Minibinder design against a Rhodobacterales glycosyl transferase family 28 domain

A binder for this site had to suit a mixed surface, where nonpolar helical side chains lay among arginines, glutamates and exposed backbone. Covering such a surface displaces water, and polar groups that lose their water generally need new partners. The target was a glycosyl transferase family 28 C-terminal domain-containing protein from Rhodobacterales, and the binder was an 87-residue chain with two helices.

Target sequence: MIFATVGTQLPFDRLTRALAGLAPELGEKIVAQVGAFGADQDGLDCRRQLTPAEFEELFTAARVVVAHAGIGTMLSARRWGKPLVVVPRRYALGEHRNDHQVATARQIAEIPGLYVAWKTDELGPLLRHHNLIPASETETPSRAVLVARLRAFVEE

Starting binder sequence: NPLSSGRSTLNIVEFAAQIVDVLDELMRILERRIRREERRIRRSRSGRRRRRHKRRKRMYKRKYRILKRLRRYYVWILNQNGVHYNQ

The predicted pose of the binder on its target:
Amino acid sequence: MIFATVGTQLPFDRLTRALAGLAPELGEKIVAQVGAFGADQDGLDCRRQLTPAEFEELFTAARVVVAHAGIGTMLSARRWGKPLVVVPRRYALGEHRNDHQVATARQIAEIPGLYVAWKTDELGPLLRHHNLIPASETETPSRAVLVARLRAFVEE
Amino acid sequence: NPLSSGRSTLNIVEFAAQIVDVLDELMRILERRIRREERRIRRSRSGRRRRRHKRRKRMYKRKYRILKRLRRYYVWILNQNGVHYNQ
């Protein structure tokens, strides 16, 4: 199963439309979180809202996850050990206020288990591979202490 | 030592991304405070009150710039983490 997510707020119909076009060729179920304002796409199992448990279940059941180039999805892929293919939103296409996701995609392109489709026609070749390297994680420093210091700094 | 207290098993990428999210939240708070001081400056009839609001605006702007530099550092960590162990 392929799980696709565009996040919860901004639509990404260019991505979900491309996946709908690939679904017959791939012969694999695609569940897509299209967000509150995304279009339904024939050939996808479209979801608008997912509980945290449903999101985790779909993410962890997936063979590969397809998403916008957001940091949160990258972290979920690393946490749950999933291959992640991202498509960055484009300012010129009215998909985002800027090209921040293009910059994010460039930064992650060399990370094992994270893959970038710069154009939607690159999705097919990536999704046909059943041996993509899963993402992984490592131990991190104390988050809670740093966050408390940042909040205190703002309130001084 | 803040690194030795409340230690997490989160990887460095997850840590950096969570810090960026917190920085974005705090920067939005500072943006709202800056705009509030701008309104108070425009509405002030007293030079003393106007100068007080200008000082507060400058303070919030300075904090914003510090958080923005720190945000660039954690974004840089995100960029380097997947490459640095292959070099």
């Amino acid at each position: 199963m392929i799980f696709a997510t565009v996040g919860t707020q901004l639509p990404f119909d260019r991505l979900t439309r491309a996946l709908a076009g690939l679904a017959p060729e791939l012969g694999e179920k695609i569940v897509a979180q299209v967000g509150a304002f995304g279009a339904d796409q024939d050939g996808l199992d479209c979801r608008r809202q997912l509980t945290p448990a449903e999101f985790e279940e779909l993410f962890t059941a997936a063979r590969v996850v397809v998403a916008h180039a957001g940091i949160g999805t990258m972290l979920s892929a690393r946490r749950w050990g999933k291959p992640l293919v991202v498509v960055p939103r484009r300012y010129a296409l009215g998909e985002h206020r800027n090209d921040h996701q293009v910059a994010t995609a460039r930064q992650i392109a060399e990370i094992p288990g994270l893959y970038v489709a710069w154009k939607t026609d690159e999705l097919g070749p990536l999704l046909r591979h059943h041996n993509l390297i899963p993402a992984s994680e490592t131990e991190t420093p104390s988050r809670a202490v740093l966050v408390a210091r940042l909040r205190a700094f703002v309130e001084e | 030592n803040p690194l030795s207290s409340g230690r997490s098993t989160l990887n460095i990428v997850e840590f950096a991304a969570q810090i960026v999210d917190v920085l974005d939240e705090l920067m939005r708070i500072l943006e709202r405070r800056i705009r509030r001081e701008e309104r108070r400056i425009r509405r002030s009839r007293s030079g003393r009150r106007r100068r007080r609001h200008k000082r507060r605006k400058r303070m919030y702007k300075r904090k914003y710039r510090i958080l923005k530099r720190l945000r660039r550092y954690y974004v840089w960590i995100l960029n380097q983490n997947g490459v640095h162990y292959n070099q």

All structures and outcomes described here came from computation, with nothing measured in the laboratory. The starting binder, which could not be reliably placed on the target, served as the first lead. Each design was made from the current lead and compared with it, and substitutions always refer to the binder.

The first design, p.Glu14Tyr + p.Leu30Lys + p.Tyr74Arg, underperformed in silico. It altered both helices and made an already basic binder more positive. Neither version had a dependable position on the target, so contacts could not explain the decline.

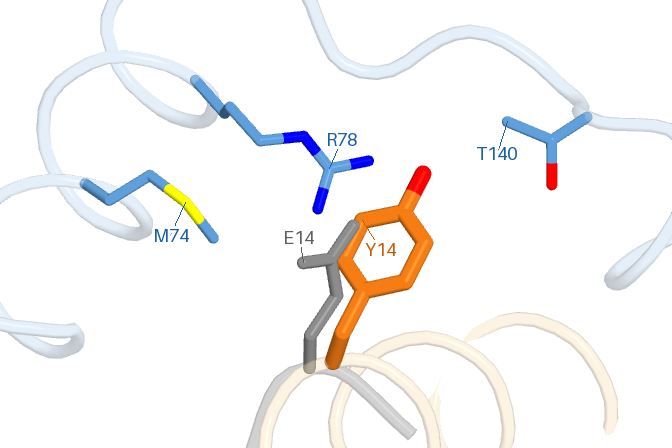
The p.Glu14Tyr site near target Met74, Arg78 and Thr140, with the old binder overlaid on the new pose, the old side chain gray, the new one orange and target residues blue. In every panel, a dashed line is a polar contact in that particular model; the description keeps to bonds found in a majority of the models.

With p.Gly6Ala, the modelled interface improved greatly, and this design became the current lead. The binder now took a defined position, with Ala6, early in its first helix, against target Thr104 and Gln107. Alanine favors a helix more than glycine does, so the added methyl group may have steadied this turn while supplying a small contact surface.

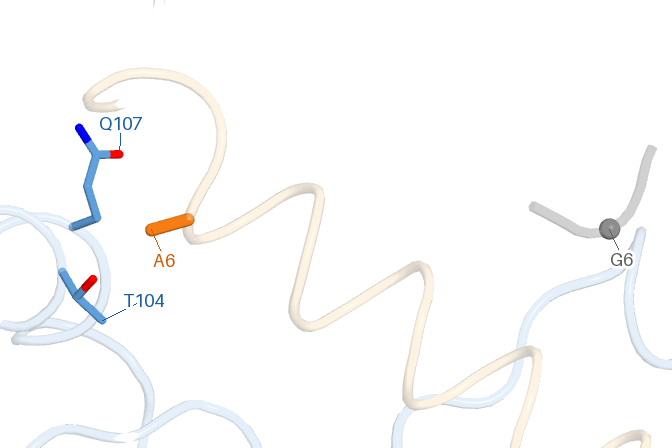
The p.Gly6Ala site beside target Thr104 and Gln107, with the old binder overlaid on the new pose.

The substitution p.Gln18Trp was predicted to be very harmful. In the binder's first helix, Gln18 had rested against target Glu137 and Arg143 and hydrogen-bonded to Arg143 and the Thr138 backbone. With tryptophan, no reliable binding mode remained. The bulky indole probably could neither fit this polar spot nor replace an amide that both donates and accepts hydrogen bonds.

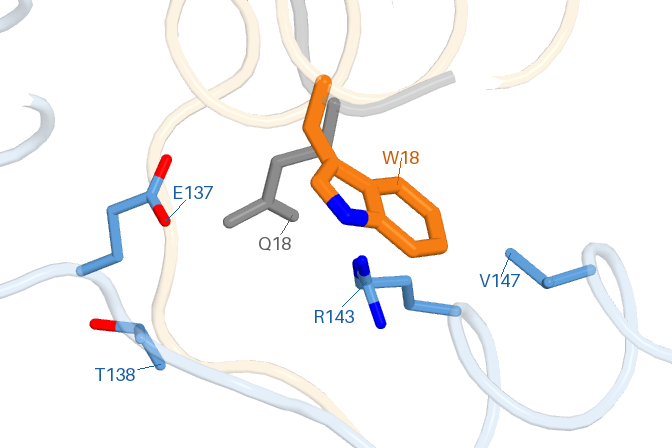
The p.Gln18Trp variant overlaid on the earlier pose, near target Glu137, Thr138, Arg143 and Val147.

The pair p.Val13Ala + p.Ala17Leu outperformed the current lead in silico and was kept. Position 13 of the first helix only grazed target Ile71 and Leu75 with either residue. Binder Leu17 retained alanine's contact with target Leu75 and also reached Arg79, while binder Leu10 gained contact with that same leucine. Fuller nonpolar coverage of this target helix was a plausible cause, though neither substitution was tested alone.

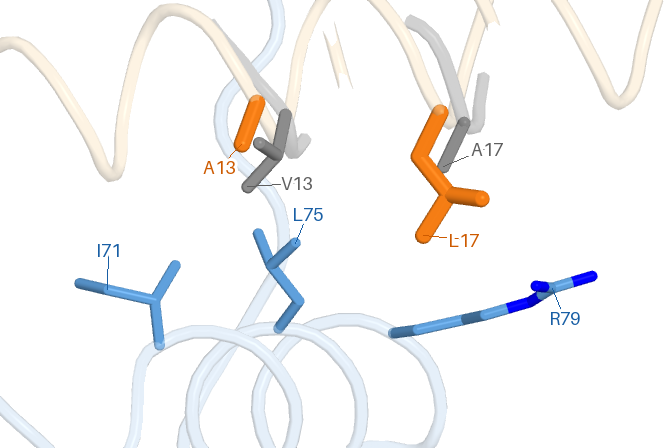
The p.Val13Ala + p.Ala17Leu sites with target Ile71, Leu75 and Arg79.

After p.Leu3Gln + p.Leu10Phe, the modelled interface deteriorated sharply. Binder Leu10, in the first helix, had nestled among target Ile71, Met74, Leu75 and Arg78, whereas phenylalanine merely brushed Arg143 as the binder moved. In the binder's opening loop, Gln3 lost leucine's hold on target Gln107, and binder Ala6 lost its contacts too. A rigid ring may have fitted the leucine site poorly, but the loop change could have contributed.

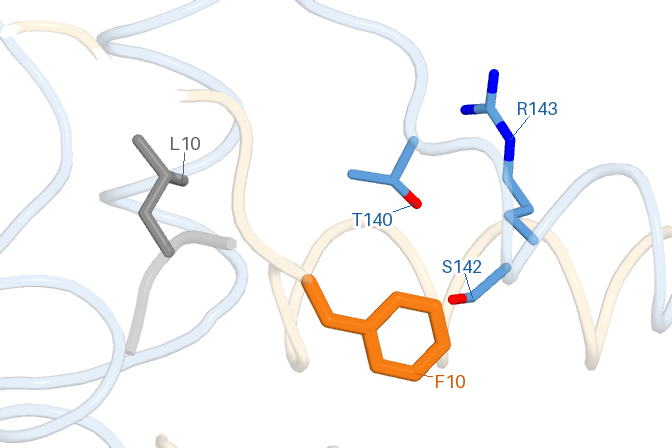
The p.Leu10Phe site near target Thr140, Ser142 and Arg143, with the old binder overlaid on the new pose.

The design p.Pro2Asp + p.Leu10Lys was far inferior by the score. Neither new residue held a lasting contact, so the backbone hydrogen bond from binder Pro2 to target Gln107 disappeared along with the packing of binder Leu10. The binder again moved, detaching its Ala6. The cost of burying a charge among nonpolar groups, next to target Arg78, was a likely factor.

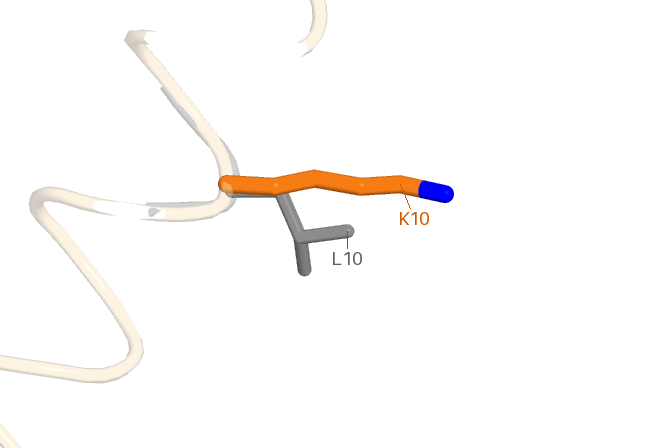
The p.Leu10Lys site, with the old binder overlaid on the new pose and no target residue near enough to draw.

Together, p.Arg7Met + p.Leu10Phe + p.Leu26Phe were expected to hurt badly. The binder could no longer be placed with confidence. Besides Leu10, its first helix had given up Arg7, which met target Gln107 and Ile111, and Leu26, which lay against target Leu150, Arg151 and Val154. Phenylalanine at position 10 was again suspect, but the three effects could not be separated.

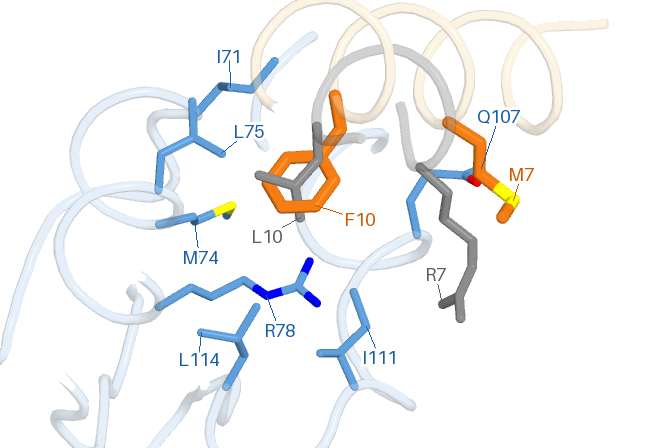
The p.Arg7Met + p.Leu10Phe sites with target Ile71, Met74, Leu75, Arg78, Gln107 and Ile111.

On its own, p.Arg7Gln was predicted to be harmless but no real gain, leaving the current lead in place. Glutamine kept the contact with target Ile111 and lost arginine's hydrogen bond to the Gln107 backbone, while binder Asn11 gained one to target Arg78. Position 7 apparently did not need a positive charge.

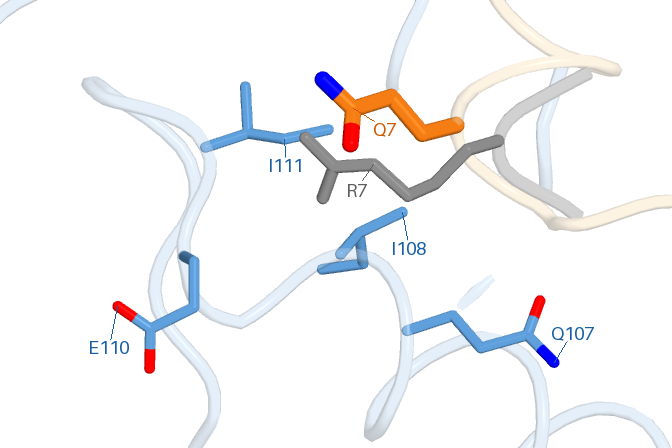
The p.Arg7Gln site with target Gln107, Ile108, Glu110 and Ile111.

With p.Pro2Gly + p.Arg7Gln + p.Glu14Gln + p.Arg33Lys, the modelled interface was about as good as before, and the set was not kept. In the binder's first helix, Gln14 replaced glutamate's salt bridge to target Arg78 with a hydrogen bond, and Lys33 dropped the bridge to target Glu155. Binder Gly2 let go of target Gln107 as binder Ser4 met it. Either the lost contacts mattered little, or gains such as the bond from binder Asn11 to target Arg78 offset them.

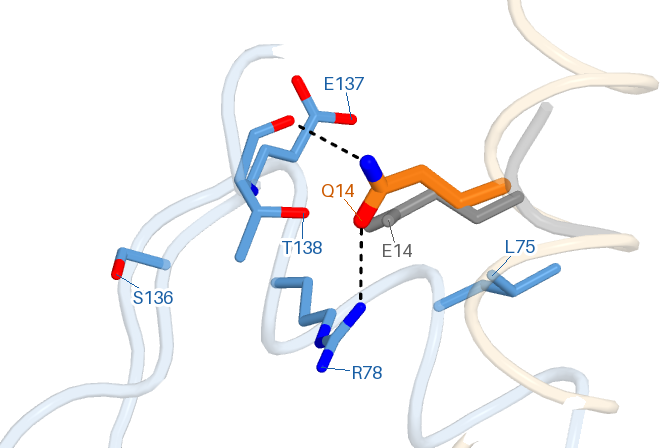
The p.Glu14Gln site with target Leu75, Arg78, Glu137 and Thr138.

The combination p.Ser5Pro + p.Asn11Glu + p.Glu14Gln was superior by the score and became the current lead. Where binder Asn11 had scarcely reached target Arg78, Glu11 formed a salt bridge with it and a hydrogen bond to target Thr138. Binder Gln14 still bonded to target Arg78 and the Thr138 backbone. The negative charge had thus moved one helical turn, perhaps to a better position away from target Glu137. Binder Pro5 made no stable contact but may have suited the helix start. The gain came despite lost backbone hydrogen bonds involving binder Ala6, Arg7 and Gln18.

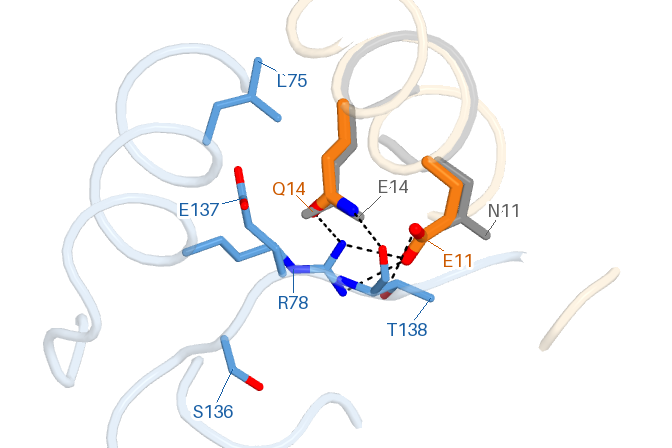
The p.Asn11Glu + p.Glu14Gln sites with target Leu75, Arg78, Glu137 and Thr138.

Next, p.Glu11Arg + p.Leu17Met + p.Lys63Arg underperformed by a wide margin in silico. Binder Arg11 lost glutamate's links to target Arg78 and Thr138, plausibly because the arginines repelled each other. Binder Met17 lay against target Leu75 instead of Arg79. In the binder's second helix, Lys63 had bonded to the backbone of target Phe153, Val154 and Glu156, but arginine kept only the Val154 bond. Any of these changes could have contributed.

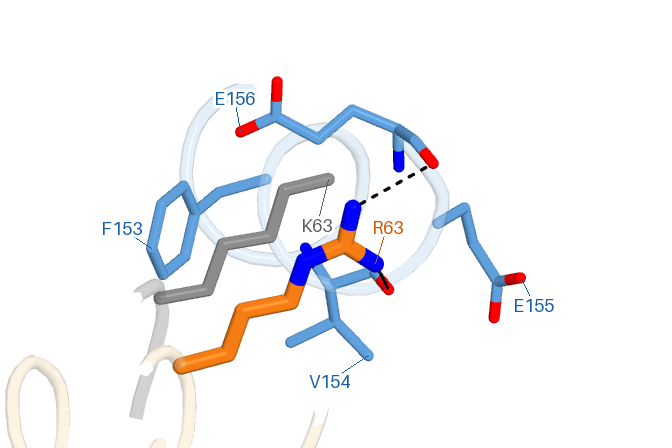
The p.Lys63Arg site with target Phe153, Val154, Glu155 and Glu156.

The set p.Glu11Leu + p.Ala13Val + p.Gln14Glu + p.Leu17Ala was predicted to be strongly harmful. Binder Leu11 could not reproduce the polar bonds to target Arg78 and Thr138, and the shorter Ala17 no longer reached target Arg79. Binder Val13 met target Ile71 in place of Leu75. Binder Glu14 regained its bridge to target Arg78 but sat near the like charge of Glu137. Three of these substitutions restored residues of earlier leads, so the decline probably reflected earlier gains being undone as well as the new leucine.

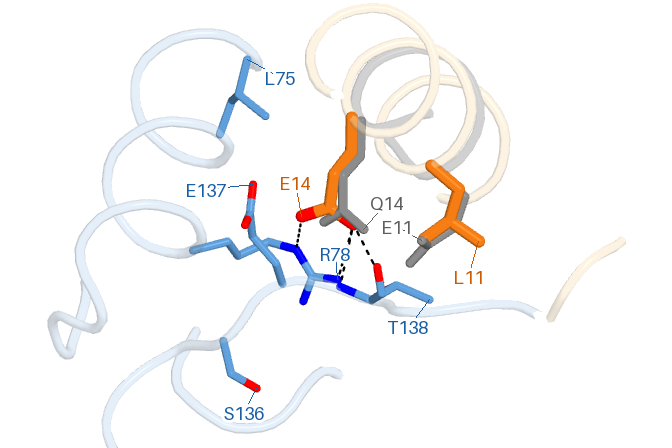
The p.Glu11Leu + p.Gln14Glu sites with target Leu75, Arg78, Glu137 and Thr138.

The design p.Asn1Gly + p.Arg33Lys + p.Arg45Ser was roughly level by the score and was not adopted. Binder loop positions 1 and 45 had no persistent target partner before or after. Lysine at binder position 33 again lost the salt bridge to target Glu155, suggesting that this pairing added little.

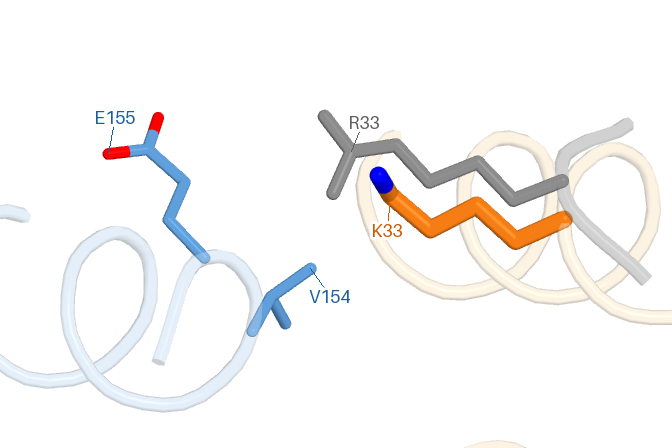
The p.Arg33Lys site with target Val154 and Glu155.

The substitutions p.Arg7Gln + p.Thr9Ala + p.Met27Lys + p.Asn79His were expected to help as a group, and all were carried forward. Binder Gln7 traded contact with target Ile111 for a hydrogen bond to the Gln107 backbone, and binder Ala6 recovered its own bond to that residue. Binder Ala9 touched target Ile71 more lightly than threonine had, while Val83, in the binder's tail, settled against target Ile71 and Gly72. Binder positions 27 and 79, one in each helix, remained without firm contacts. Since p.Arg7Gln alone had been neutral in an earlier lead, the smaller Ala9 may have helped by making room for the tail, though this was not isolated.

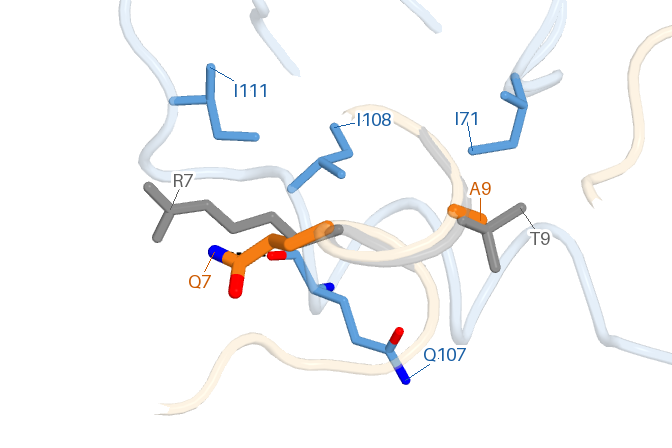
The p.Arg7Gln + p.Thr9Ala sites with target Ile71, Gln107, Ile108 and Ile111.

The single substitution p.Arg69Ala was expected neither to help nor to hurt, and the current lead stood. This position in the binder's second helix did not engage the target with either side chain, consistent with its charge being dispensable at the interface.

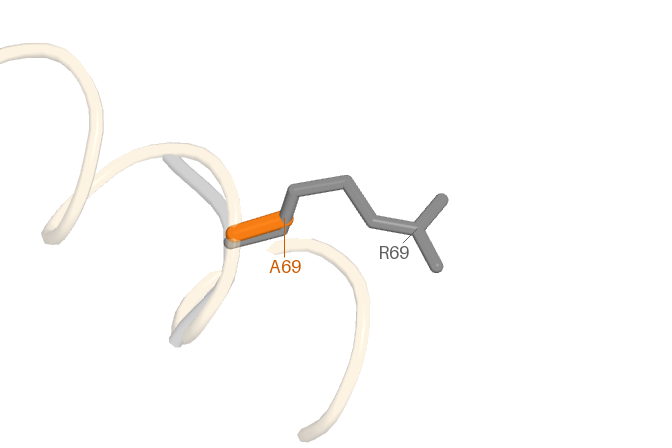
The p.Arg69Ala site, with no target residue near enough to draw.

Under p.Gln14Met + p.Arg33Lys + p.Ile77Val, the modelled interface deteriorated markedly. Binder Met14 lay against target Leu75, Arg78 and Glu137 but lacked glutamine's hydrogen bonds to Arg78 and Thr138. Binder Leu10 also slipped off target Ile71, and binder Lys63 lost its bond to target Val154. Lysine at binder position 33 had been tolerated before, and position 77 in the second helix had no regular target partner, so losing the amide at 14 was the likeliest cause.

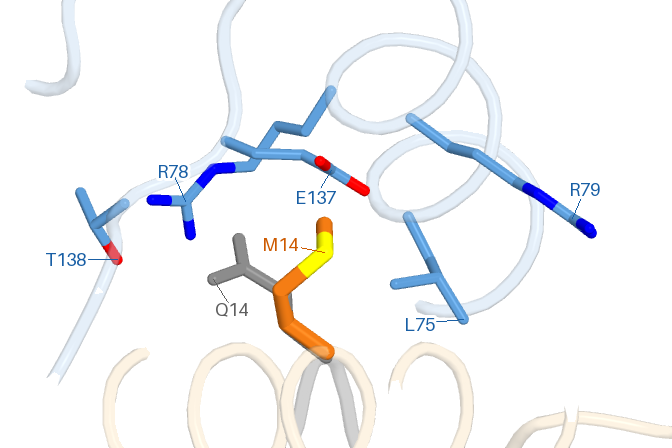
The p.Gln14Met site with target Leu75, Arg78, Arg79, Glu137 and Thr138.

The design p.Leu30Glu + p.Arg33Tyr + p.Lys63Trp + p.Ile66Leu was greatly inferior by the score. All four positions faced the target's C-terminal end. Binder Glu30 gave up leucine's nonpolar contact with target Val154, and binder Trp63 lay against target Val154 and Glu155 without lysine's bonds to the backbone. Binder position 66 switched from target Phe153 to Val154, and the salt bridges from binder positions 25 and 33 were lost. New contacts at binder Gln18 and Val22 apparently could not make up for this broad disruption.

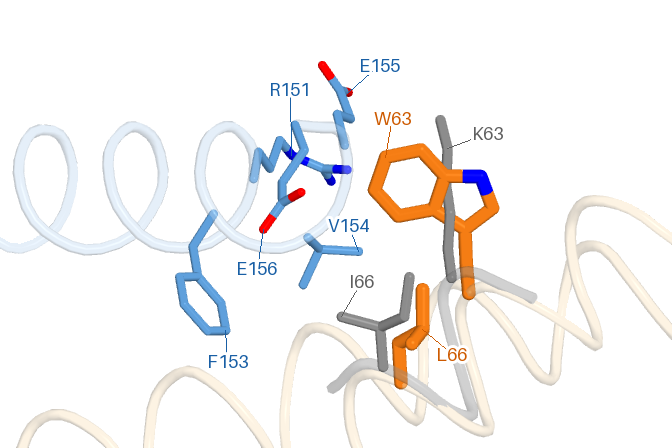
The p.Lys63Trp + p.Ile66Leu sites with target Arg151, Phe153, Val154, Glu155 and Glu156.

The best design overall carried p.Ser5Pro + p.Gly6Ala + p.Arg7Gln + p.Thr9Ala + p.Asn11Glu + p.Val13Ala + p.Glu14Gln + p.Ala17Leu + p.Met27Lys + p.Asn79His. It far outperformed the starting binder in silico, and its interface was predicted with confidence.

Final binder sequence: NPLSPAQSALEIAQFALQIVDVLDELKRILERRIRREERRIRRSRSGRRRRRHKRRKRMYKRKYRILKRLRRYYVWILHQNGVHYNQ

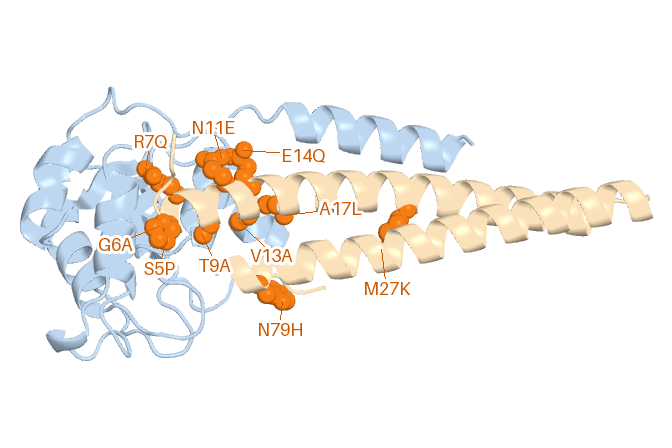
The final complex, with the target pale blue, the binder pale orange and side chains that differ from the start as orange spheres.

The predictions favored a long first helix that matched nonpolar and polar patches in turn. Alanine at binder position 6, against target Thr104 and Gln107, was the only gain traced to a single substitution. Leucine was favored at 10, among target Ile71, Met74, Leu75 and Arg78, and at 17, against target Arg79, with small residues at 9 and 13 alongside. The polar middle of the site, formed by target Arg78, Glu137, Thr138 and Arg143, was best served by glutamate at binder position 11 and glutamines at 14 and 18. Farther along, binder Leu23, Leu26, Leu30, Ile66 and Leu67 covered target Leu150, Phe153 and Val154, while binder Lys63 bonded to the target's terminal backbone, although none of these was varied alone.

The binder's arginines at 7, 33, 45 and 69 could be replaced at little predicted cost. The predictions argued against glycine at 6 and tryptophan at 18 directly. On the evidence of combined substitutions, they also favored avoiding aromatic or charged residues at 10, basic or nonpolar residues at 11, a nonpolar residue at 14, an acid at 30 and bulkier replacements for the lysine at 63.